# A nanobody against a SiaC family protein

The target is a SiaC family regulatory phosphoprotein domain-containing protein from Bacteroidota.

Target sequence: MKELIIDKTNSTPSVEFSAETGHLKIDGRSIPENPGDFFERLLDWIDQYYKNPAEVTRFDLNLEYVNSGSSKYLLGIFRILKRKQDEGYKCIINWYYEEDDEAIFSLGEHYKTSVRLPFNLIEYIQ

Starting nanobody, numbered sequentially along the chain: QVQLVESGGGLVQPGGSLRLSCAASGFAISNLVMGWYRQAPGKQRELVARFRIGTVPPYADSVKGRFTISGDNAKNTVYLQMNSLKPEDTAVYYCNARLRSGESSRDREHYWGQGTQVTVSS

Structure prediction before any mutation:
Amino acid sequence: MKELIIDKTNSTPSVEFSAETGHLKIDGRSIPENPGDFFERLLDWIDQYYKNPAEVTRFDLNLEYVNSGSSKYLLGIFRILKRKQDEGYKCIINWYYEEDDEAIFSLGEHYKTSVRLPFNLIEYIQ
Amino acid sequence: QVQLVESGGGLVQPGGSLRLSCAASGFAISNLVMGWYRQAPGKQRELVARFRIGTVPPYADSVKGRFTISGDNAKNTVYLQMNSLKPEDTAVYYCNARLRSGESSRDREHYWGQGTQVTVSS
Repeated sequence: MKELIIDKTNSTPSVEFSAETGHLKIDGRSIPENPGDFFERLLDWIDQYYKNPAEVTRFDLNLEYVNSGSSKYLLGIFRILKRKQDEGYKCIINWYYEEDDEAIFSLGEHYKTSVRLPFNLIEYIQ
Repeated sequence: QVQLVESGGGLVQPGGSLRLSCAASGFAISNLVMGWYRQAPGKQRELVARFRIGTVPPYADSVKGRFTISGDNAKNTVYLQMNSLKPEDTAVYYCNARLRSGESSRDREHYWGQGTQVTVSS
């Protein structure tokens, strides 16, 4: 299965999803005017990926800002991962935050309590 | 408003262990972001580890695998377990805290303990 690679823009994060390794990485700002145009590509890839996934899926999210539309799509992705975890497909979510970014931390904390998955809140240190 | 009392420093041989304690008052540690910093003579104060309930604690690269930070809500205390101590760990260790969240600019105010000396030498 081909990797999904999307370059970062001023309003959308970079994406690097690898089926071979099971590493799913999102990095940057997520403030698109039409979140569906961006996130539907990710959802389509994830649906195909789970036909033959890696033994463990690791989802790394390093976000600087997330608008409300993006946050809803991210929750949808986590719910897919939860359903697959219940089917026996292991996953780990790594949510990165900067020490002084309470908004990103609080969003991650909300996801962790809302979607009972292995969910790590990890402070990014430069 | 937040008061921090450190203890557990001392003199230890290389390879030894110490456990530092930081007892907090004024707020529950579940509402604080706490950490240990150290300052060696002639050097700038550096972060060693940070404690924030529900998170994976960050560590300085120089202490990863040797030091462990943890908290005890019942005692309102944060600990730094220091194993395999080296002479370069010699420093004054300071406990630090800030409020976890809030709605004023004062939420970013940091509170400091008095420091506790750790000396690693033969």

All structures and binding effects described here are computed estimates that await experimental confirmation.

## CDR2 and the target's acidic patch

The first mutant is R50→E/R52→M. In CDR2, binder R50 lies against target E99 and forms a salt bridge with E123, while binder R52 pairs with target E102 and rests on F105. The variant is predicted to lose much of its affinity. No reliable binding mode emerges, probably because two positive charges disappear and a carboxylate arrives among the target's glutamates.

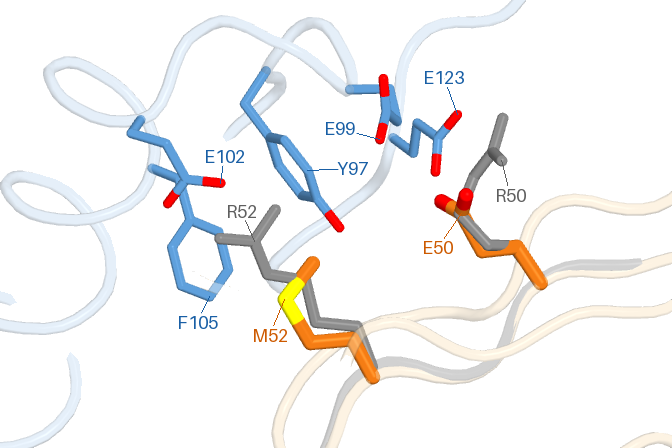
R50→E/R52→M is overlaid on the starting pose near target Y97, E99, E102, F105 and E123, with old side chains gray, new ones orange and target residues blue. In every panel, a dashed line is a polar contact in that particular model; the text goes by what most predictions agree on, which may be fewer bonds.

In I53→T/T55→S, binder I53 has no stable partner, whereas T55 sits against target Y97, F105 and L121. The mutant is predicted to bind more strongly than the starting design and becomes the incumbent, the best design so far. S55 stays against target Y97 and L121 and adds a hydrogen bond to Y97. T53 grazes target F105, on which binder R100 now also rests. Shedding a methyl group at 55 may let the hydroxyl orient better, although either mutation could be responsible.

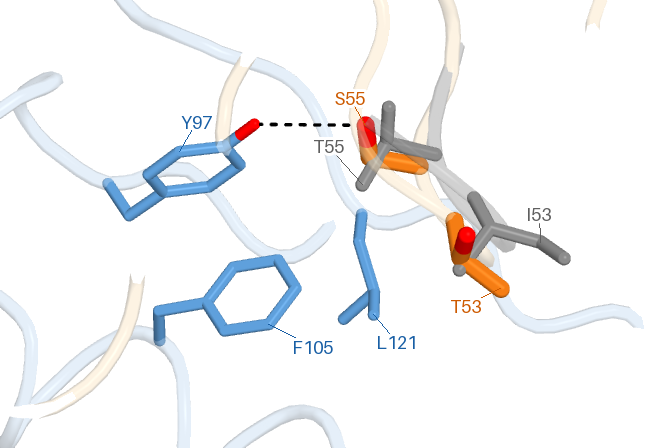
I53→T/T55→S is shown with target Y97, F105 and L121.

R50→Y/R52→L/S55→A/P58→V replaces both CDR2 arginines, of which R52 now also hydrogen-bonds to the backbone of target E99. It also removes the S55 hydroxyl and the proline lying against target E123 and I125. Here the mutations sharply lower predicted binding. The nanobody cannot be placed with confidence, plausibly because neutral side chains cannot replace the salt bridges.

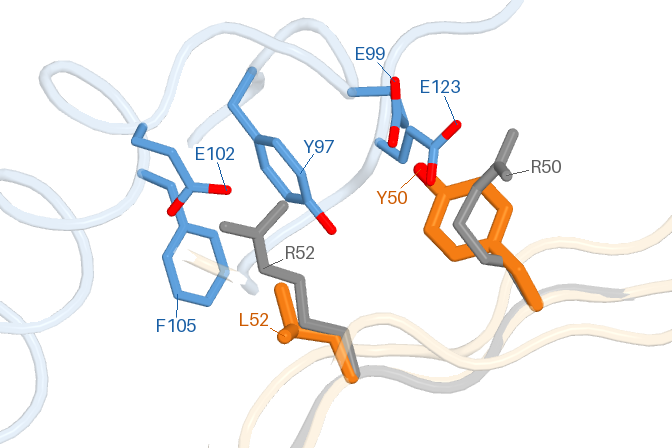
R50→Y/R52→L is overlaid on the incumbent's pose beside target Y97, E99, E102, F105 and E123.

## CDR3, CDR2 and the target's helix

S101→G/G102→T alters two CDR3 residues that make no lasting contact with the target. After these mutations, computed affinity is far lower. The complex is poorly defined, and lost contacts cannot explain why. Moving a glycine may change which shapes the loop can adopt.

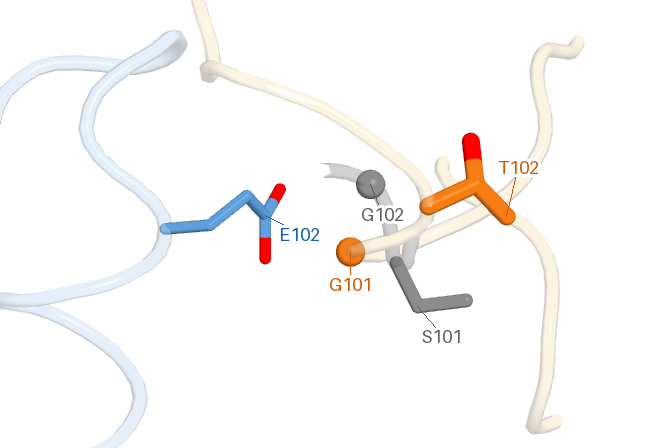
S101→G/G102→T is overlaid on the incumbent's pose near target E102.

R52→W/G54→Y/V56→I/R100→Y reaches beyond R52 and its salt bridge. The binder's G54 backbone hydrogen-bonds to target K112, and V56 pairs backbone to backbone with target L121 while touching I122. Binder R100 rests on target F105 and bridges to E109. The mutations render the binder far less potent in the prediction, with no dependable docking. Lost charge pairs and crowding by the aromatic rings are both plausible causes.

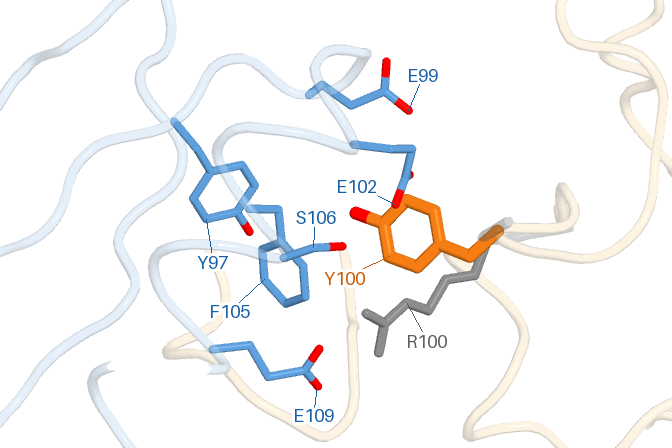
R100→Y is superimposed on the incumbent's pose with target Y97, E99, E102, F105, S106 and E109.

T53→F/S55→F/P58→I/R100→Y changes the binder residues that meet target F105, Y97 and L121, E123 and I125, and E109. For this mutant, we would expect binding to be much weaker than the incumbent's. No convincing complex forms. Phenylalanine cannot keep serine's hydrogen bond to target Y97 and may be too large for that site, though the other mutations may contribute.

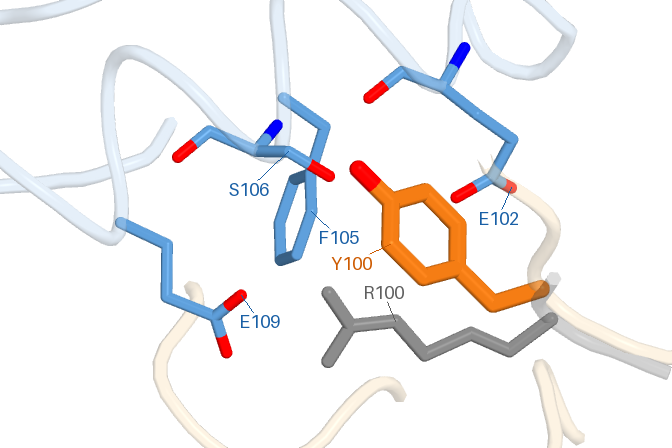
R100→Y is laid onto the incumbent's pose beside target E102, F105, S106 and E109.

R50→H/G54→F/R98→N/R100→W alters the binder's partners for target E123, K112 and E109. It also replaces R98, which bridges to target E99 and E102 and hydrogen-bonds to the E99 backbone. The variant loses a great deal of predicted affinity. Its placement is uncertain, as might follow from withdrawing three arginines from an acidic surface.

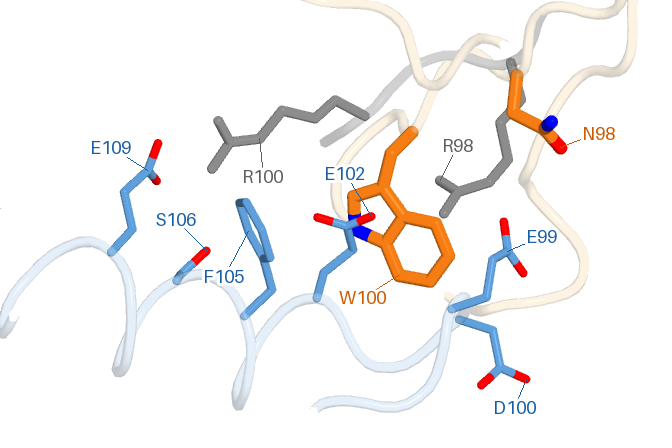
R98→N/R100→W is overlaid on the incumbent's pose with target E99, D100, E102, F105, S106 and E109.

V56→I/R100→S/S101→G/G102→T revisits the CDR3 pair, while also changing V56, beside target L121 and I122, and R100, beside target F105 and E109. The mutant is modelled to bind more strongly than the incumbent and takes its place.

I56 keeps the backbone bond to target L121 and leans on N120. The G101 backbone now hydrogen-bonds to target E102, which binder S100 and T102 brush, while R52 loses its bond to the target E99 backbone. Since S101→G/G102→T fares badly alone, its effect appears to depend on context: perhaps a small residue at 100 lets the loop settle differently. The salt bridge to target E109 is dispensable in this setting.

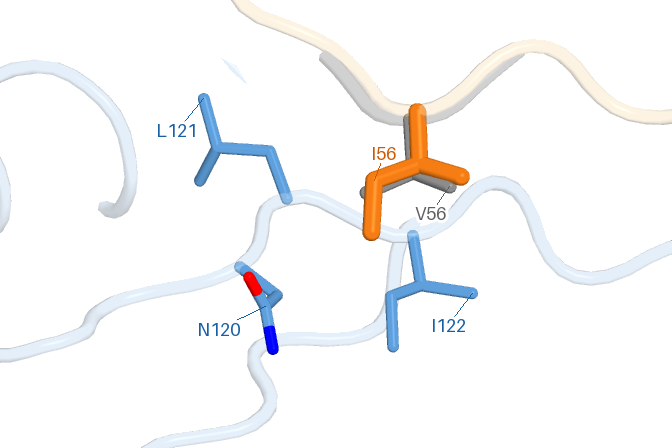
V56→I is shown with target N120, L121 and I122.

## The target's strand and the interface rim

R50→N/S100→K replaces the arginine at target E99 and E123 and the serine that skims target E102. Here the mutations greatly lower computed binding. No clear orientation is found, suggesting that a positive charge added in CDR3 cannot make up for one removed at binder position 50.

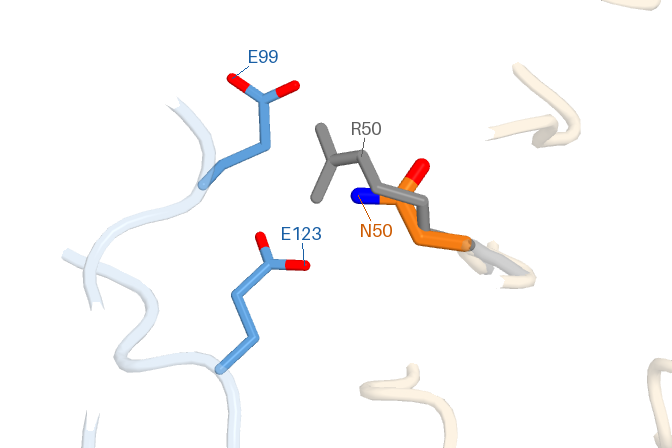
R50→N is overlaid on the incumbent's pose beside target E99 and E123.

In I56→H/P57→I/T102→A/D107→S, binder I56 lies along target N120 and L121, T102 brushes target E102, and P57 and D107 have no regular partners. After these mutations, predicted affinity is much lower. The binding mode is unresolved. Losing a β-branched residue and its rigid proline neighbor may disturb the backbone pairing with the target strand.

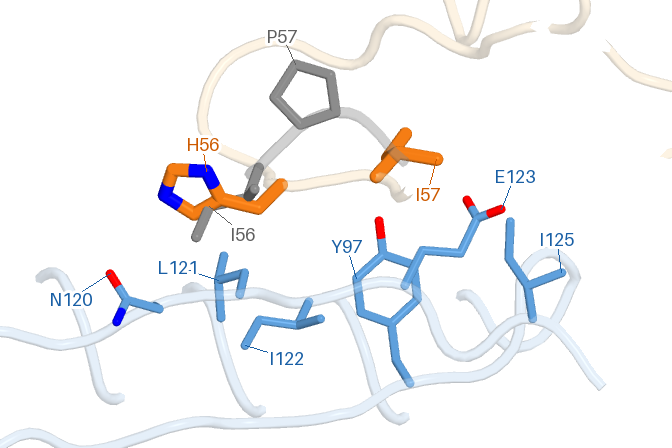
I56→H/P57→I is shown with target Y97, N120, L121, I122, E123 and I125.

T53→S/T102→G trims two binder threonines that only graze target F105 and E102, respectively. The mutations leave the binder about equally potent in the prediction, and the incumbent stays. S53 lightly touches target F105 and E109, and G102 remains just within reach of target E102. Neither threonine side chain seems to contribute much.

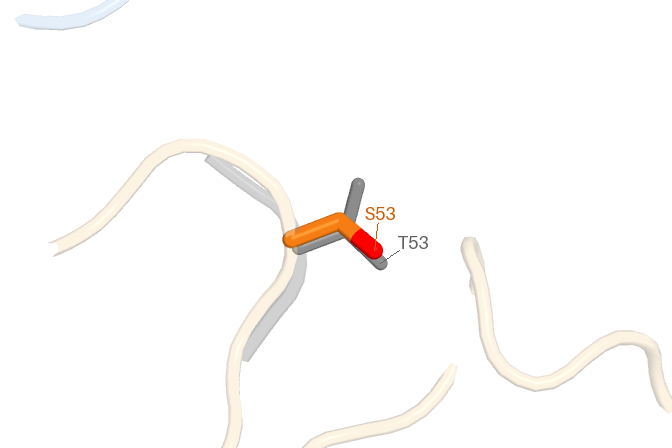
T53→S is shown with no target residue close enough to draw.

M34→I/E103→A changes a CDR1 methionine without steady target contact and a CDR3 glutamate that just reaches target E102. For this mutant, we would expect stronger binding than the incumbent's, and both mutations are carried forward. Neither new residue holds a target contact, but binder S105 now rests against target D100. Relief of repulsion between carboxylates is a reasonable explanation, though I34 could also act through the nanobody's own packing.

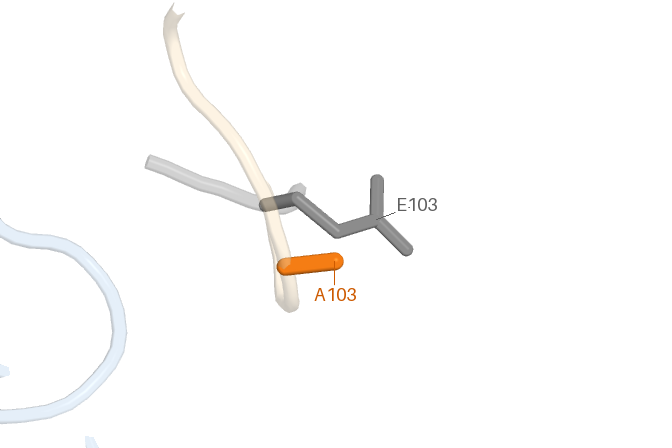
E103→A is shown with no target residue within drawing distance.

## The arginine cluster and the small residues of CDR2

R50→Y/A103→G replaces the salt-bridge partner of target E123 along with an alanine that has no stable contact. The variant suffers a large loss of predicted affinity. It finds no trustworthy fit, like the mutants carrying glutamate, histidine or asparagine at 50, which points to the missing positive charge as a shared cause.

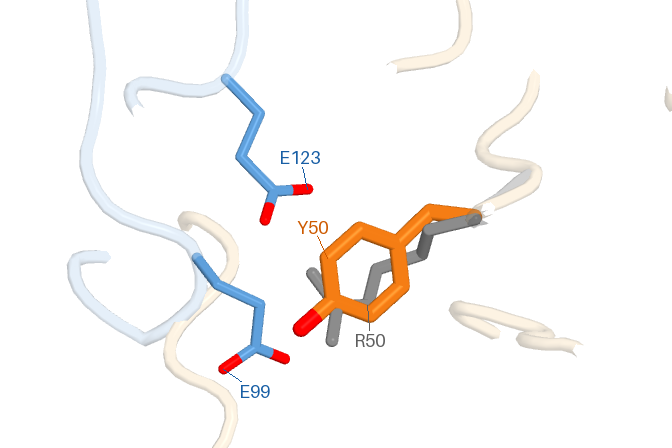
R50→Y is superimposed on the incumbent's pose near target E99 and E123.

R52→K/T53→S/R98→S/R108→Y exchanges the binder arginines that bridge to target E102, together with the threonine near target F105. The mutant is predicted to bind far less strongly than the incumbent. Its position on the target is undetermined. T53→S is tolerated in an earlier pairing, so the likelier cause is the dismantled arginine cluster, which a lysine at 52 does not rescue.

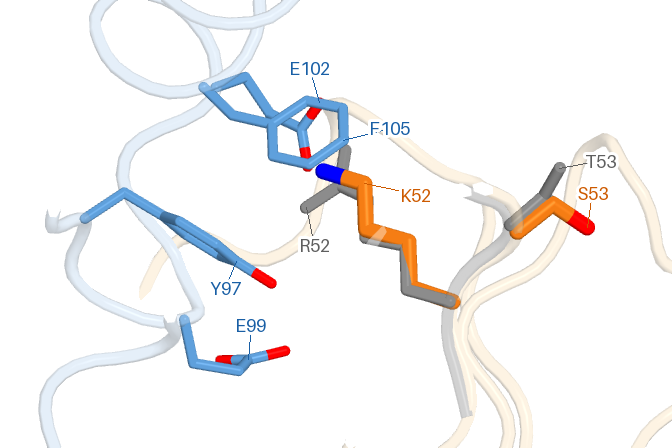
R52→K/T53→S is overlaid on the incumbent's pose with target Y97, E99, E102 and F105.

G54→F/A103→G changes the glycine whose backbone bonds to target K112 and, again, the unpartnered alanine. Here the mutations lower modelled binding. F54 lies against target E109, K112 and T113, but the backbone bond is gone. G103 skims target D100 and E102, and binder S105 gains a hydrogen bond to target E99. An aromatic ring on these polar residues may be a poor trade for glycine's backbone geometry.

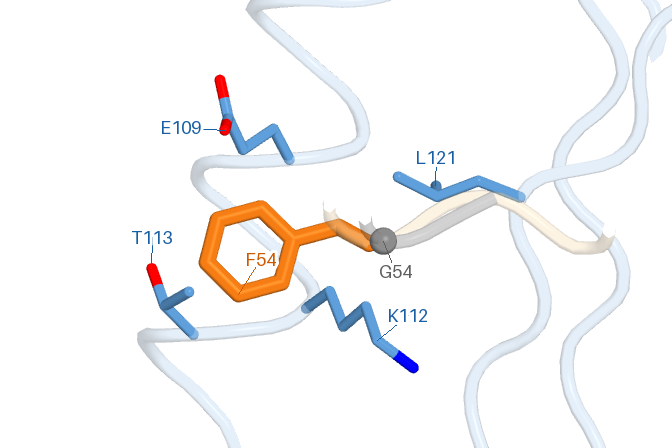
G54→F is shown with target E109, K112, T113 and L121.

In S55→G/R108→K, binder S55 hydrogen-bonds to target Y97 and, in this incumbent, to the L121 backbone, while R108 forms a close salt bridge with target E102. After these mutations, computed affinity is lower. G55 scarcely reaches target L121, and K108 keeps no consistent contact. The missing hydroxyl may matter, as may lysine's shorter reach and lack of a guanidinium group.

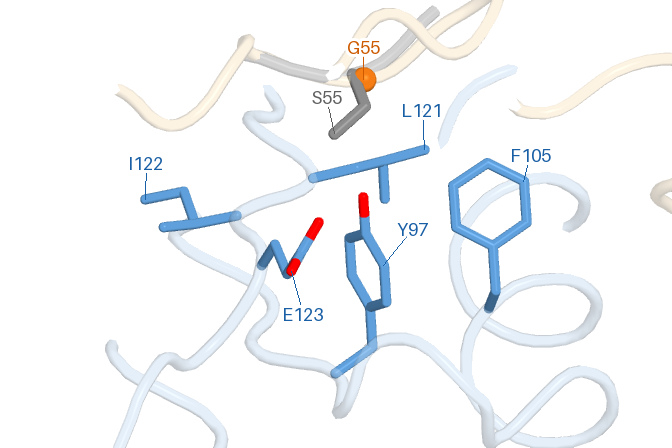
S55→G is shown with target Y97, F105, L121, I122 and E123.

T53→N/S55→L/R98→S/S105→R alters the binder's partners for target F105, Y97 and L121, E99 and E102, and D100. The mutations render the binder much less potent by prediction, with no well-defined complex. Losing the S55 hydrogen bonds and R98 salt bridges is a likely cause, and a new arginine elsewhere does not compensate.

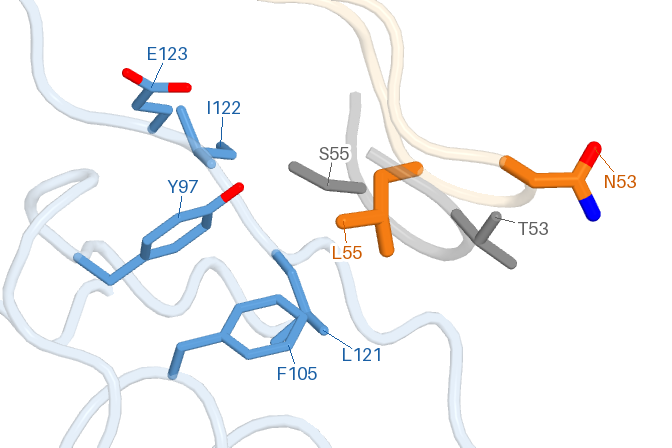
T53→N/S55→L is shown with target Y97, F105, L121, I122 and E123.

## The interface as a whole

The best design carries M34→I/I53→T/T55→S/V56→I/R100→S/S101→G/G102→T/E103→A. It is predicted to bind far better than the starting nanobody, with moderate confidence in the modelled interface.

Final sequence: QVQLVESGGGLVQPGGSLRLSCAASGFAISNLVIGWYRQAPGKQRELVARFRTGSIPPYADSVKGRFTISGDNAKNTVYLQMNSLKPEDTAVYYCNARLSGTASSRDREHYWGQGTQVTVSS

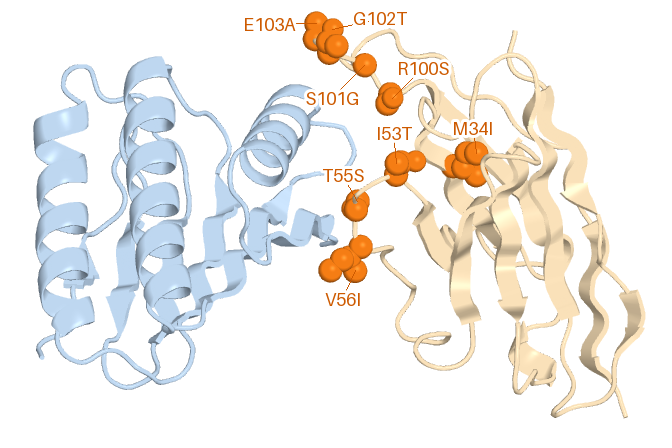
The final complex shows the target in pale blue and the binder in pale orange, with side chains that differ from the start as orange spheres.

The predictions favor well-placed arginines facing the target's glutamates: binder R50 at target E123, R52 at E102 and F105, R98 at E99 and E102, and R108 at E102. Every mutant combines mutations, so these and the following preferences are inferences.

In CDR2, they favor glycine at 54 for its backbone bond to target K112, and serine at 55 for hydrogen bonds to target Y97 and L121. A β-branched hydrophobic residue at binder position 56 suits the target strand from N120 to I122, and proline at 58 sits against target E123 and I125. In CDR3, they favor S100, G101 and T102 as a set, tested alongside I56, with the glycine backbone reaching target E102. Alanine at 103, introduced with I34, is preferred to glutamate and accompanies the contact of binder S105 with target D100.

The predictions argue against replacing the core arginines, placing carboxylates near the acidic patch, putting bulky residues at binder positions 54 and 55, and shifting the CDR3 glycine without its accompanying mutations.